Q: The target is a PRC-barrel domain containing protein: MSDSSRGQAPHGTAPPDAAEAKVDDLGVGALVVDESRQRLGRIMGCYLSRVHLRPPQGGTEWQVSPEYVRPARPEEIVSVPSQTRGRTS

The starting antibody Fv, numbered sequentially along each chain, is: VH: EVKLEESGGGLVQPGGSMKLSCATSGFTLSDYIMDWVRQSPEKGLEWVAEIDSKDNRGATYYAESVKGRFTISRDDSKRRVYLQMNTLRAEDTGIYYCTGNPNIDYGFAYWGQGTLVTVSA VL: DVVMTQTPLSLPVSLGNQASISCRSSQSLSKFSSTPQRHWYLQKPGQSPKLLIYKVSNRFSGVPDRFSGSGSGTDFTLKISRVEAEDLGVYFCSQVTSSSLTFGSGTKLEIK

In silico complex, binder last:
């Protein structure tokens, strides 16, 4: 059963933005897994209540709802080239 | 050439329903983020809804003003995006644009010509 | 919640002259939004909006180099170095923050 808002308004303060909370907790630049795609990514920030990720080696960003973002485990990182280096220009 | 063409607008009474369609060509629809943006004299431009690419499992997002009433969907094999609008209100009146975006950095890269929705008793 | 204040609302200009349009956001960028998502659109008479500038200063494909964008903090600006007749229309700014997407009210560029 979903949390319907019929007849029940939020208390006088909006809940904290979950995407902001996720980014604050994990940090811009952190390696994470997008569970909705099973895809490794690096946190770039959040926009419109969504987390923005990029491939660890660089490339096109994508967005994901914060509930699908978790820290990458060490075994998930081993196949990624150096996380502190990417090719530029 | 990216092309977007909206259809399905018209006159509808408050409380009614309407389904908009966006025909697309010139790109691989499954790779694009697709949005609906509306325009009215009273409120100007307003973002309405977004459906993400196939790679993001077609995740959907809605402006608070339409959440629970509108549903965005896509049919990549037919190269179409839809907006199902239920429980329509006068403030939903406006020109509805379909937008297509290959890169989230662009905001709203490509726009159709719009279809007019008028909600009036 | 976020208000985008766009000035001026109407901008009459002579062809060949410079035009400058400003937007101010009521909300500054947060640490969660390290790259500004601030864009400019042009809606010519009878047409849909078209993207001109994305992420403050980047021209979209096909946009002439007489268009330039700049800004920092809560303020950002679109400049047209030499206005041509095809530039007439309504200019809209937009901003995406961590929680909202807002358009400005528009600036109508018209020839004196």
């Amino acid at each position: 059963m979903s949390d319907s808002s019929r007849g029940q308004a939020p208390h006088g303060t909006a809940p904290p933005d979950a995407a902001e909370a996720k980014v604050d907790d994990l940090g811009v630049g952190a390696l994470v897994v997008d569970e909705s795609r099973q895809r490794l990514g690096r946190i770039m920030g959040c926009y419109l209540s969504r987390v923005h990720l990029r491939p660890p080696q660089g490339g096109t960003e994508w967005q994901v709802s914060p509930e699908y973002v978790r820290p990458a485990r060490p075994e998930e990182i081993v196949s990624v080239p150096s996380q502190t280096r990417g090719r530029t220009s | 050439e990216v092309k977007l063409e909206e259809s399905g607008g018209g006159l509808v009474q408050p409380g009614g329903s309407m389904k908009l369609s966006c025909a697309t060509s010139g790109f691989t629809l499954s790779d694009y983020i697709m949005d609906w943006v509306r325009q009215s004299p009273e409120k100007g431009l307003e973002w309405v809804a977004e459906i993400d690419s196939k790679d993001n499992r077609g995740a959907t997002y809605y402006a608070e003003s339409v959440k629970g009433r509108f549903t965005i969907s896509r049919d990549d094999s037919k190269r179409r995006v839809y907006l199902q609008m239920n429980t329509l209100r006068a403030e939903d009146t406006g020109i509805y644009y379909c937008t297509g975006n290959p890169n989230i950095d662009y905001g709203f890269a490509y726009w159709g010509q719009g279809t007019l929705v008028t909600v009036s008793a | 919640d976020v208000v985008m204040t766009q000035t001026p609302l109407s901008l009459p200009v002579s062809l060949g002259n410079q035009a400058s349009i400003s937007c101010r956001s009521s909300q500054s960028l947060s640490k969660f939004s390290s790259t500004p998502q601030r864009h400019w659109y042009l809606q010519k008479p009878g047409q849909s909006p078209k993207l001109l500038i994305y992420k403050v200063s980047n021209r979209f494909s096909g946009v002439p180099d007489r268009f330039s964008g700049s800004g920092s903090g809560t303020d950002f600006t679109l400049k047209i170095s030499r206005v041509e007749a095809e530039d007439l229309g309504v200019y809209f700014c937009s901003q995406v923050t961590s929680s909202s997407l807002t358009f400005g009210s528009g600036t109508k560029l018209e020839i004196k």

A: All structures are computed, and each effect comes from comparing predicted interfaces rather than from measurement.

Q: The first mutant swaps H:glutamate 50 to glutamine, H:asparagine 56 to tyrosine, L:serine 98 to valine and L:leucine 101 to tyrosine. H:Glu50 salt-bridges target Arg50, H:Asn56 grazes target Arg37, L:Ser98 hydrogen-bonds target Glu20, and L:Leu101 rests against target Leu48. Does binding weaken or strengthen?

A: It is predicted to weaken sharply. No reliable pose emerges to show why.

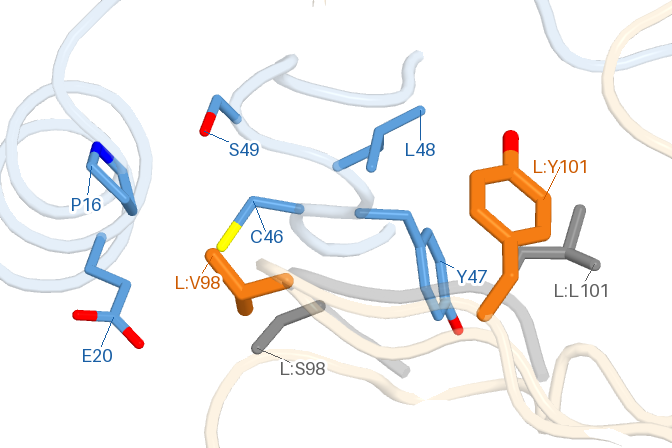
L:serine 98 to valine and L:leucine 101 to tyrosine, old side chains gray and new orange, with target Glu20 and Leu48 blue. Here and below, any dashes link polar atoms that lie close in one sampled model; the text counts only contacts that most of the models share.

Q: Take H:glutamate 50 to aspartate, L:serine 33 to glycine, L:serine 98 to glycine and L:serine 100 to histidine. L:Ser33 meets target Tyr47, and L:Ser100 brushes Leu48. Better, worse or tie?

A: Far worse, as modelled. The placement is too uncertain to blame any one swap.

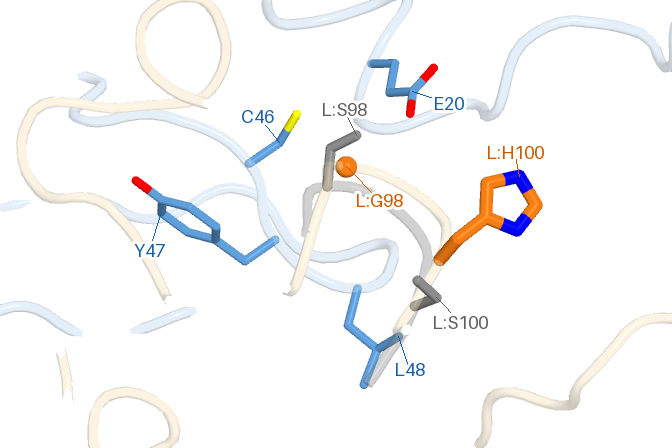
L:serine 98 to glycine and L:serine 100 to histidine, near target Glu20 and Leu48.

Q: Consider H:glutamate 50 to threonine, H:aspartate 52 to glutamine, H:arginine 57 to serine and L:phenylalanine 32 to asparagine. Both acids hydrogen-bond target Gln63, H:Arg57 touches Ser36, and L:Phe32 lies against Glu20, Val23, Asp24 and Cys46. Does this retain, exceed or fall short of the running best's binding?

A: It falls far short in the prediction, with no dependable pose. Disturbing several contacts together may be too much.

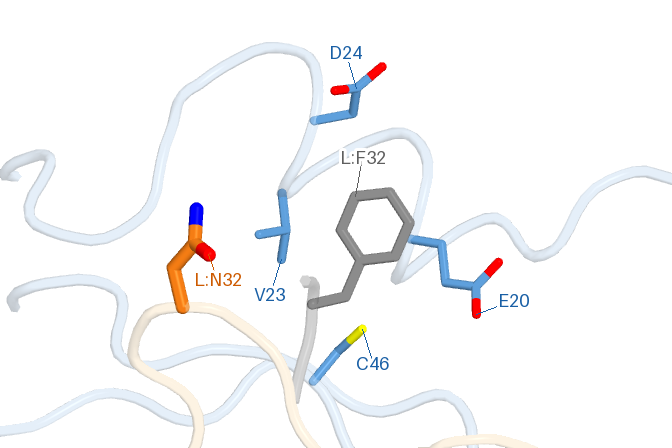
L:phenylalanine 32 to asparagine, laid onto the earlier pose beside target Val23 and Cys46.

Q: Would H:glutamate 50 to proline with L:valine 96 to isoleucine mature affinity? L:Val96 sits against target Tyr47 and Leu48.

A: No, predicted affinity erodes, and the pose is unresolved. Proline cannot keep the salt bridge to target Arg50, which may contribute.

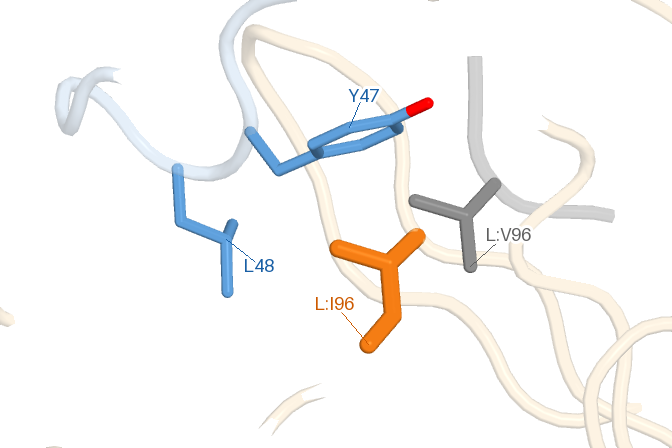
L:valine 96 to isoleucine, beside target Tyr47 and Leu48.

Q: Do L:serine 98 to asparagine and L:leucine 101 to isoleucine, where CDR-L3 meets target Glu20 and Leu48, weaken or strengthen the association?

A: They weaken the modelled association. Without a trustworthy pose, contacts offer no explanation.

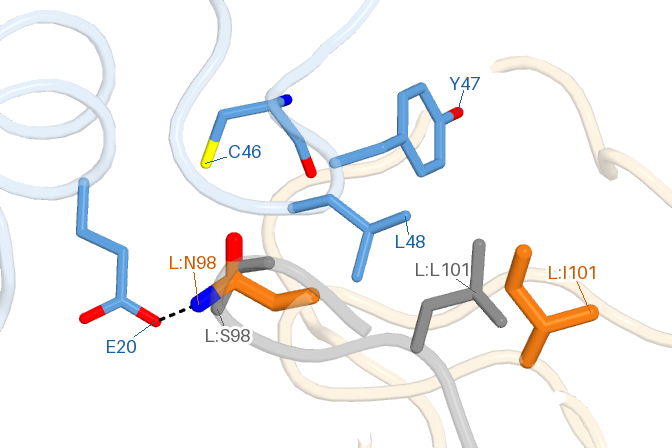
L:serine 98 to asparagine and L:leucine 101 to isoleucine, near target Glu20 and Leu48.

Q: What about H:aspartate 55 to glycine with L:serine 99 to threonine? The old residues only skim target Arg37 and Leu48, respectively. Weaker or stronger?

A: Predicted binding strengthens, making this the running best. H:Gly55 stays peripheral, while L:Thr99 settles against target Asp17 and Glu20. Its added methyl may improve packing, though neither swap is tested alone.

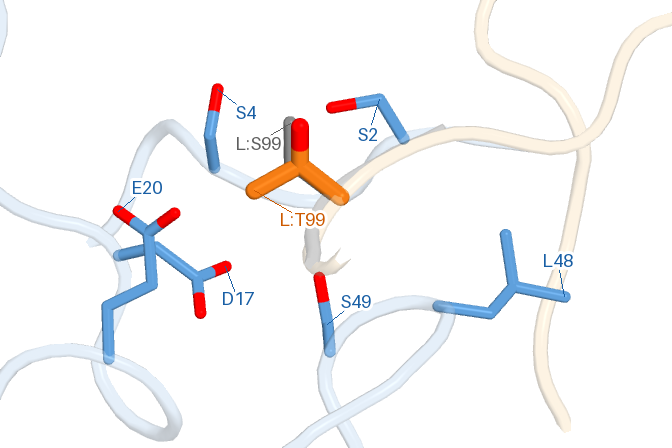
L:serine 99 to threonine, with target Asp17, Glu20 and Leu48.

Q: Now take H:glycine 55 to tyrosine, L:phenylalanine 32 to arginine, L:threonine 35 to glutamine and L:serine 98 to arginine. L:Phe32 and L:Ser98 share target Glu20, and L:Thr35's backbone bonds to Tyr47. Better, worse or tie?

A: Computed to be far worse. Both arginines salt-bridge target Glu20, but the pose moves, L:Gln35 disengages, and L:Thr97 loses its backbone bond to Leu48. Matching charges apparently cannot offset the disturbed fit.

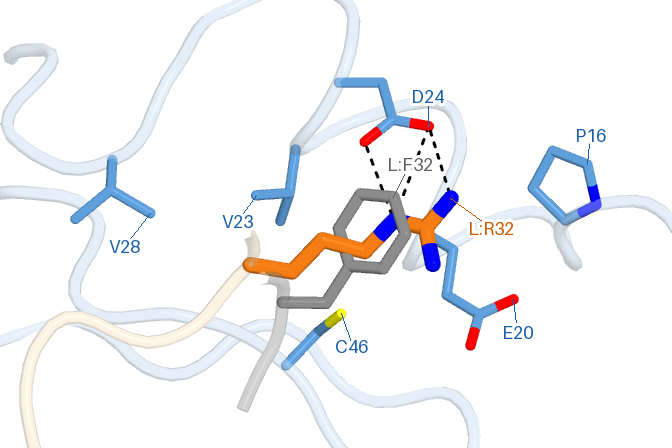
L:phenylalanine 32 to arginine, among target Glu20, Val23 and Asp24.

Q: Next come H:glutamate 50 to aspartate, H:arginine 57 to lysine, L:lysine 31 to proline and L:phenylalanine 32 to methionine. H:Glu50 and L:Lys31 salt-bridge target Arg50 and Asp24, respectively. Does binding match, exceed or fall short of the running best?

A: It is expected to fall short. In a shifted pose, L:Met32 keeps the ring's partners and H:Lys57 still meets target Ser36. The shorter H:Asp50 holds Arg50 but loses Gln63, and L:Pro31 releases Asp24, both plausible costs.

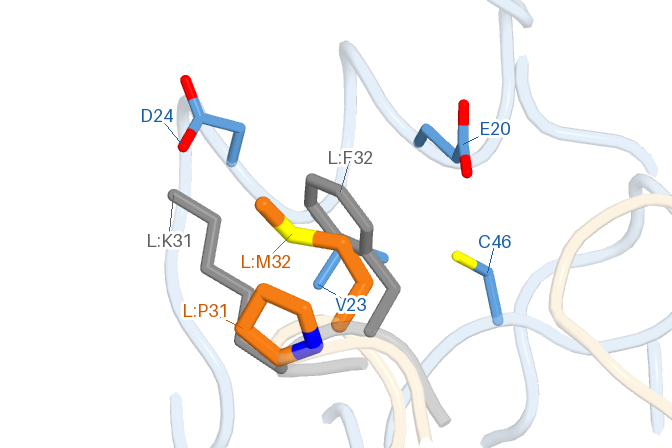
L:phenylalanine 32 to methionine and L:lysine 31 to proline, near target Val23 and Asp24.

Q: Would H:aspartate 52 to glutamate, H:aspartate 105 to phenylalanine and L:valine 96 to isoleucine mature affinity? H:Asp52 bonds to target Gln63, and H:Asp105 sits near the likewise negative Glu61.

A: No, computed affinity erodes. H:Glu52 keeps its bond and H:Phe105 removes the repulsion, but L:Ile96 loses target Leu48. Both mutants with that isoleucine fare worse, suggesting valine fits better.

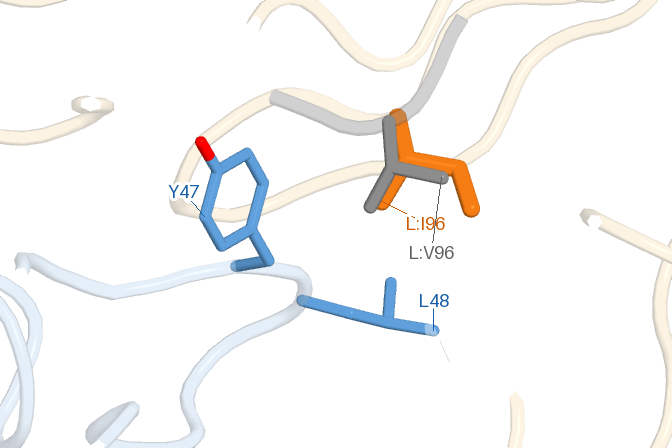
L:valine 96 to isoleucine, with target Tyr47 and Leu48.

Q: Consider H:glycine 55 to aspartate, H:asparagine 56 to glycine and L:threonine 35 to leucine. The CDR-H2 pair grazes target Ser36 and Arg37, while L:Thr35 bonds to Tyr47. Does the association weaken or strengthen?

A: It strengthens in the prediction, giving a new running best. The pose shifts, and the restored H:Asp55 grips target Arg37 through a salt bridge and a backbone hydrogen bond. Neighbouring glycine's flexibility may permit this. L:Leu35 keeps the backbone bond to Tyr47, although L:Lys31 and L:Phe32 each lose a polar contact.

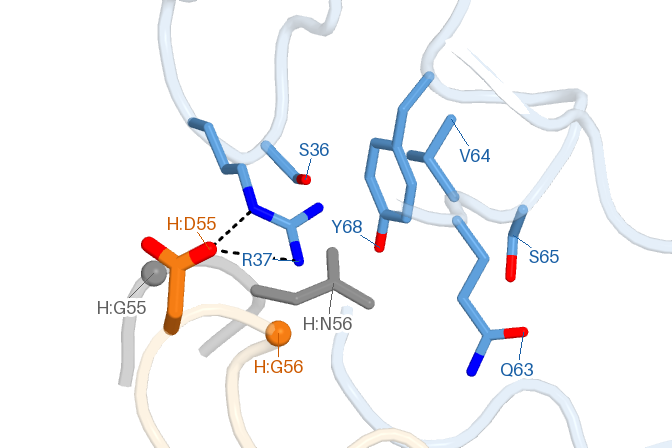
H:asparagine 56 to glycine and H:glycine 55 to aspartate, near target Ser36 and Arg37.

Q: Do H:aspartate 52 to phenylalanine and H:asparagine 103 to methionine weaken or strengthen binding? H:Asp52 hydrogen-bonds target Gln63, and H:Asn103 hardly reaches Thr60.

A: Modelled binding weakens greatly, leaving no clear pose. Phenylalanine cannot supply that hydrogen bond and may crowd the site.

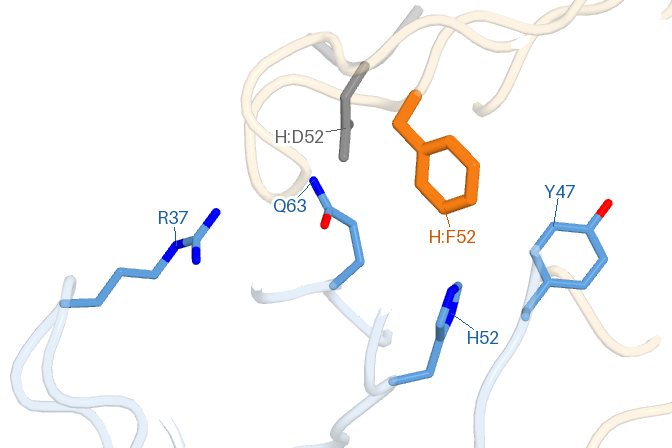
H:aspartate 52 to phenylalanine, near target Arg37 and Gln63.

Q: How about H:isoleucine 33 to leucine with H:glycine 56 to glutamine? The originals lightly touch target Gln63 and Arg37, respectively. Better, worse or tie?

A: Far worse, by prediction. H:Leu33 packs against target Gln63 and H:Gln56 bonds to Ser36, but H:Asp55 loses its backbone bond to Arg37 and H:Arg57 lets go of Ser36. The lost contacts seem to matter more.

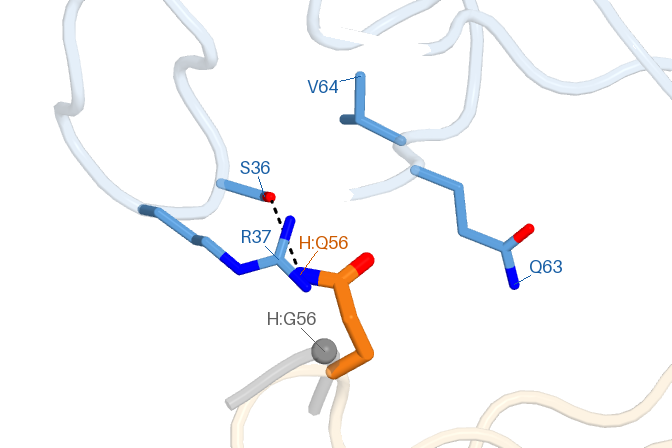
H:glycine 56 to glutamine, beside target Ser36 and Arg37.

Q: Take H:glycine 56 to tryptophan, H:alanine 59 to threonine and L:serine 34 to methionine. H:Ala59 has no lasting contact, while L:Ser34 touches target Gly45 and Tyr47 and bonds to Cys46's backbone. Does this retain, exceed or fall short of the running best's binding?

A: It is predicted to fall short. H:Trp56 bonds to target Ser36, but H:Thr59 and L:Met34 make only glancing contact. H:Asp55 and H:Arg57 again lose hydrogen bonds, a likely cost.

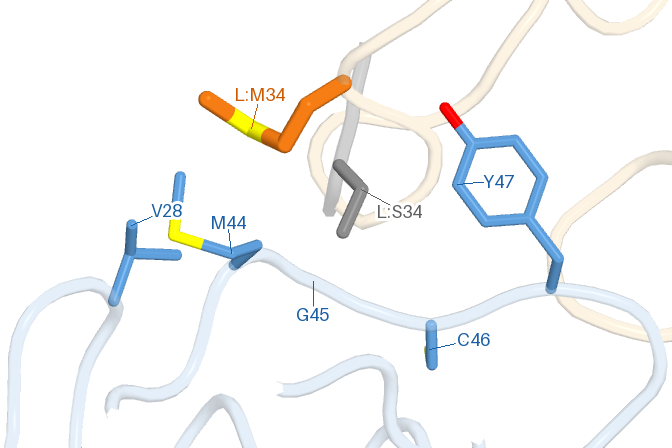
L:serine 34 to methionine, near target Met44 and Tyr47.

Q: Would H:glycine 56 to asparagine with H:isoleucine 104 to threonine mature affinity? H:Ile104, in CDR-H3, lies against target His52, Glu61, Trp62 and Gln63.

A: No, predicted affinity erodes steeply. H:Thr104 bonds to target Glu61's backbone but offers less hydrophobic surface. H:Asn56 meets Val64, and H:Asp55's backbone bond disappears again. Either swap could be responsible.

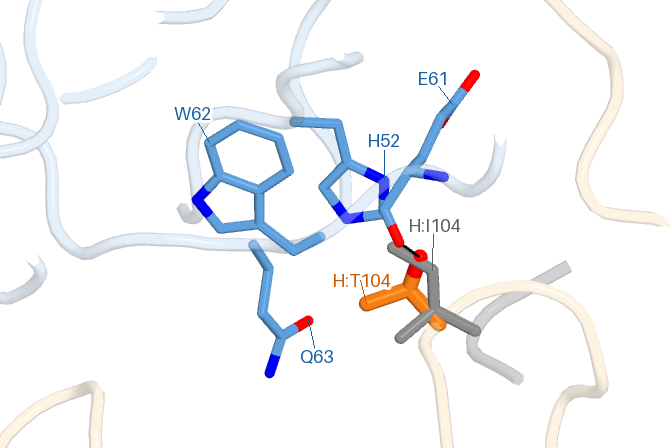
H:isoleucine 104 to threonine, among target His52, Glu61 and Trp62.

Q: Do H:asparagine 103 to aspartate and L:serine 34 to asparagine weaken or strengthen the association? H:Asn103 skims target Thr60, and L:Ser34 contacts Gly45 through Tyr47.

A: Neither, as computed, so the running best stands. H:Asp103 stays marginal, and L:Asn34 disengages while L:Ser33 picks up target Tyr47, perhaps compensating.

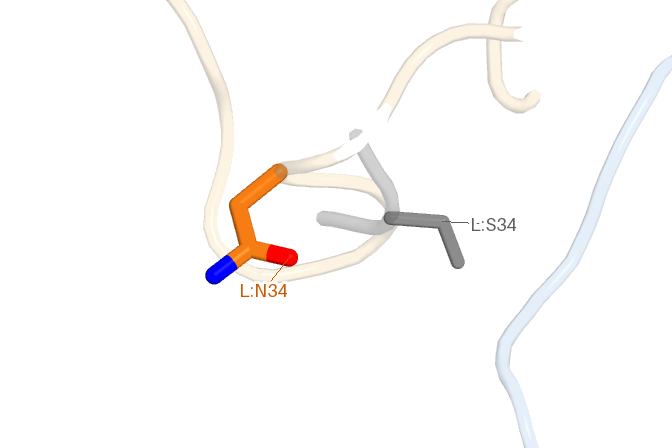
L:serine 34 to asparagine, with the old binder laid onto the new pose and no target residue close enough to draw.

Q: Consider H:proline 102 to threonine, H:isoleucine 104 to tyrosine, H:glycine 107 to tyrosine and L:serine 34 to proline. Only H:Ile104 and L:Ser34 have steady contacts, around target Trp62 and Tyr47. Does binding weaken or strengthen?

A: It is predicted to strengthen, and all four swaps are kept. H:Tyr104 lies against target Trp62 and Gln63 and hydrogen-bonds Arg37, as suits a ring tipped with a hydroxyl. L:Pro34 only brushes the target. H:Thr102 and H:Tyr107 make no stable contact but may reshape the loop, since the unchanged H:Tyr106 gains contacts with Tyr47 and His52. No single swap can take the credit.

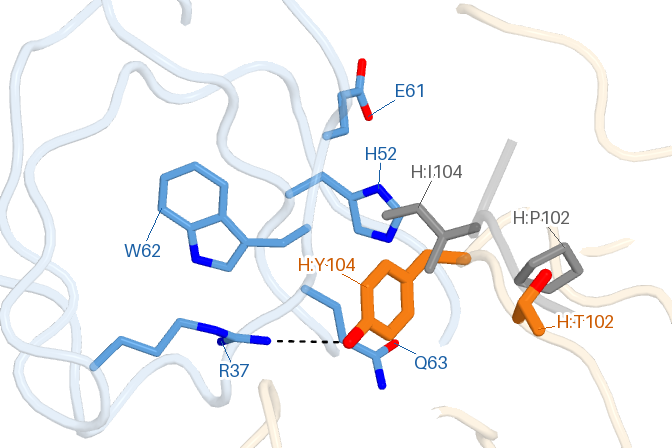
H:isoleucine 104 to tyrosine and H:proline 102 to threonine, with target Arg37, Trp62 and Gln63.

Q: Which design is best overall?

A: That mutant, with a confident modelled interface and a far better prediction than the start: VH: EVKLEESGGGLVQPGGSMKLSCATSGFTLSDYIMDWVRQSPEKGLEWVAEIDSKDGRGATYYAESVKGRFTISRDDSKRRVYLQMNTLRAEDTGIYYCTGNTNYDYYFAYWGQGTLVTVSA VL: DVVMTQTPLSLPVSLGNQASISCRSSQSLSKFSPLPQRHWYLQKPGQSPKLLIYKVSNRFSGVPDRFSGSGSGTDFTLKISRVEAEDLGVYFCSQVTSTSLTFGSGTKLEIK

It carries H:Gly56, H:Thr102, H:Tyr104, H:Tyr107, L:Pro34, L:Leu35 and L:Thr99.

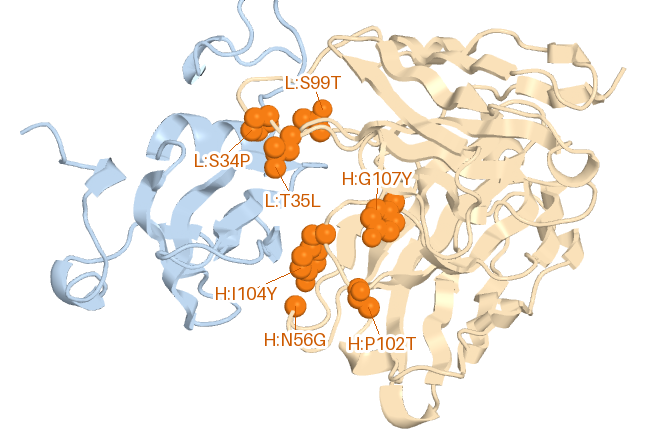
The final complex, target pale blue and binder pale orange, with side chains that differ from the start as orange spheres.

Q: What does this target want from a binder?

A: The predictions favor acids in CDR-H2: H:Glu50 for target Arg50, H:Asp52 for Gln63 and H:Asp55 for Arg37, with flexible H:Gly56 alongside. In CDR-H3, they favor aromatics that also hydrogen-bond, H:Tyr104 and H:Tyr106.

In the light chain, they favor backbone bonds from L:Phe32, L:Thr97 and L:Ser98 to the target's Cys46 to Ser49 stretch, small hydroxyl side chains at L:98 and L:99 beside Glu20, and hydrophobic packing by L:Phe32 and L:Leu101. L:34 appears more tolerant.

They discourage replacing H:Glu50, H:Asp52 or L:Ser98, enlarging H:Gly56 or L:Val96, and adding salt bridges at the expense of backbone bonds. Because every mutant combines swaps, each preference remains an inference.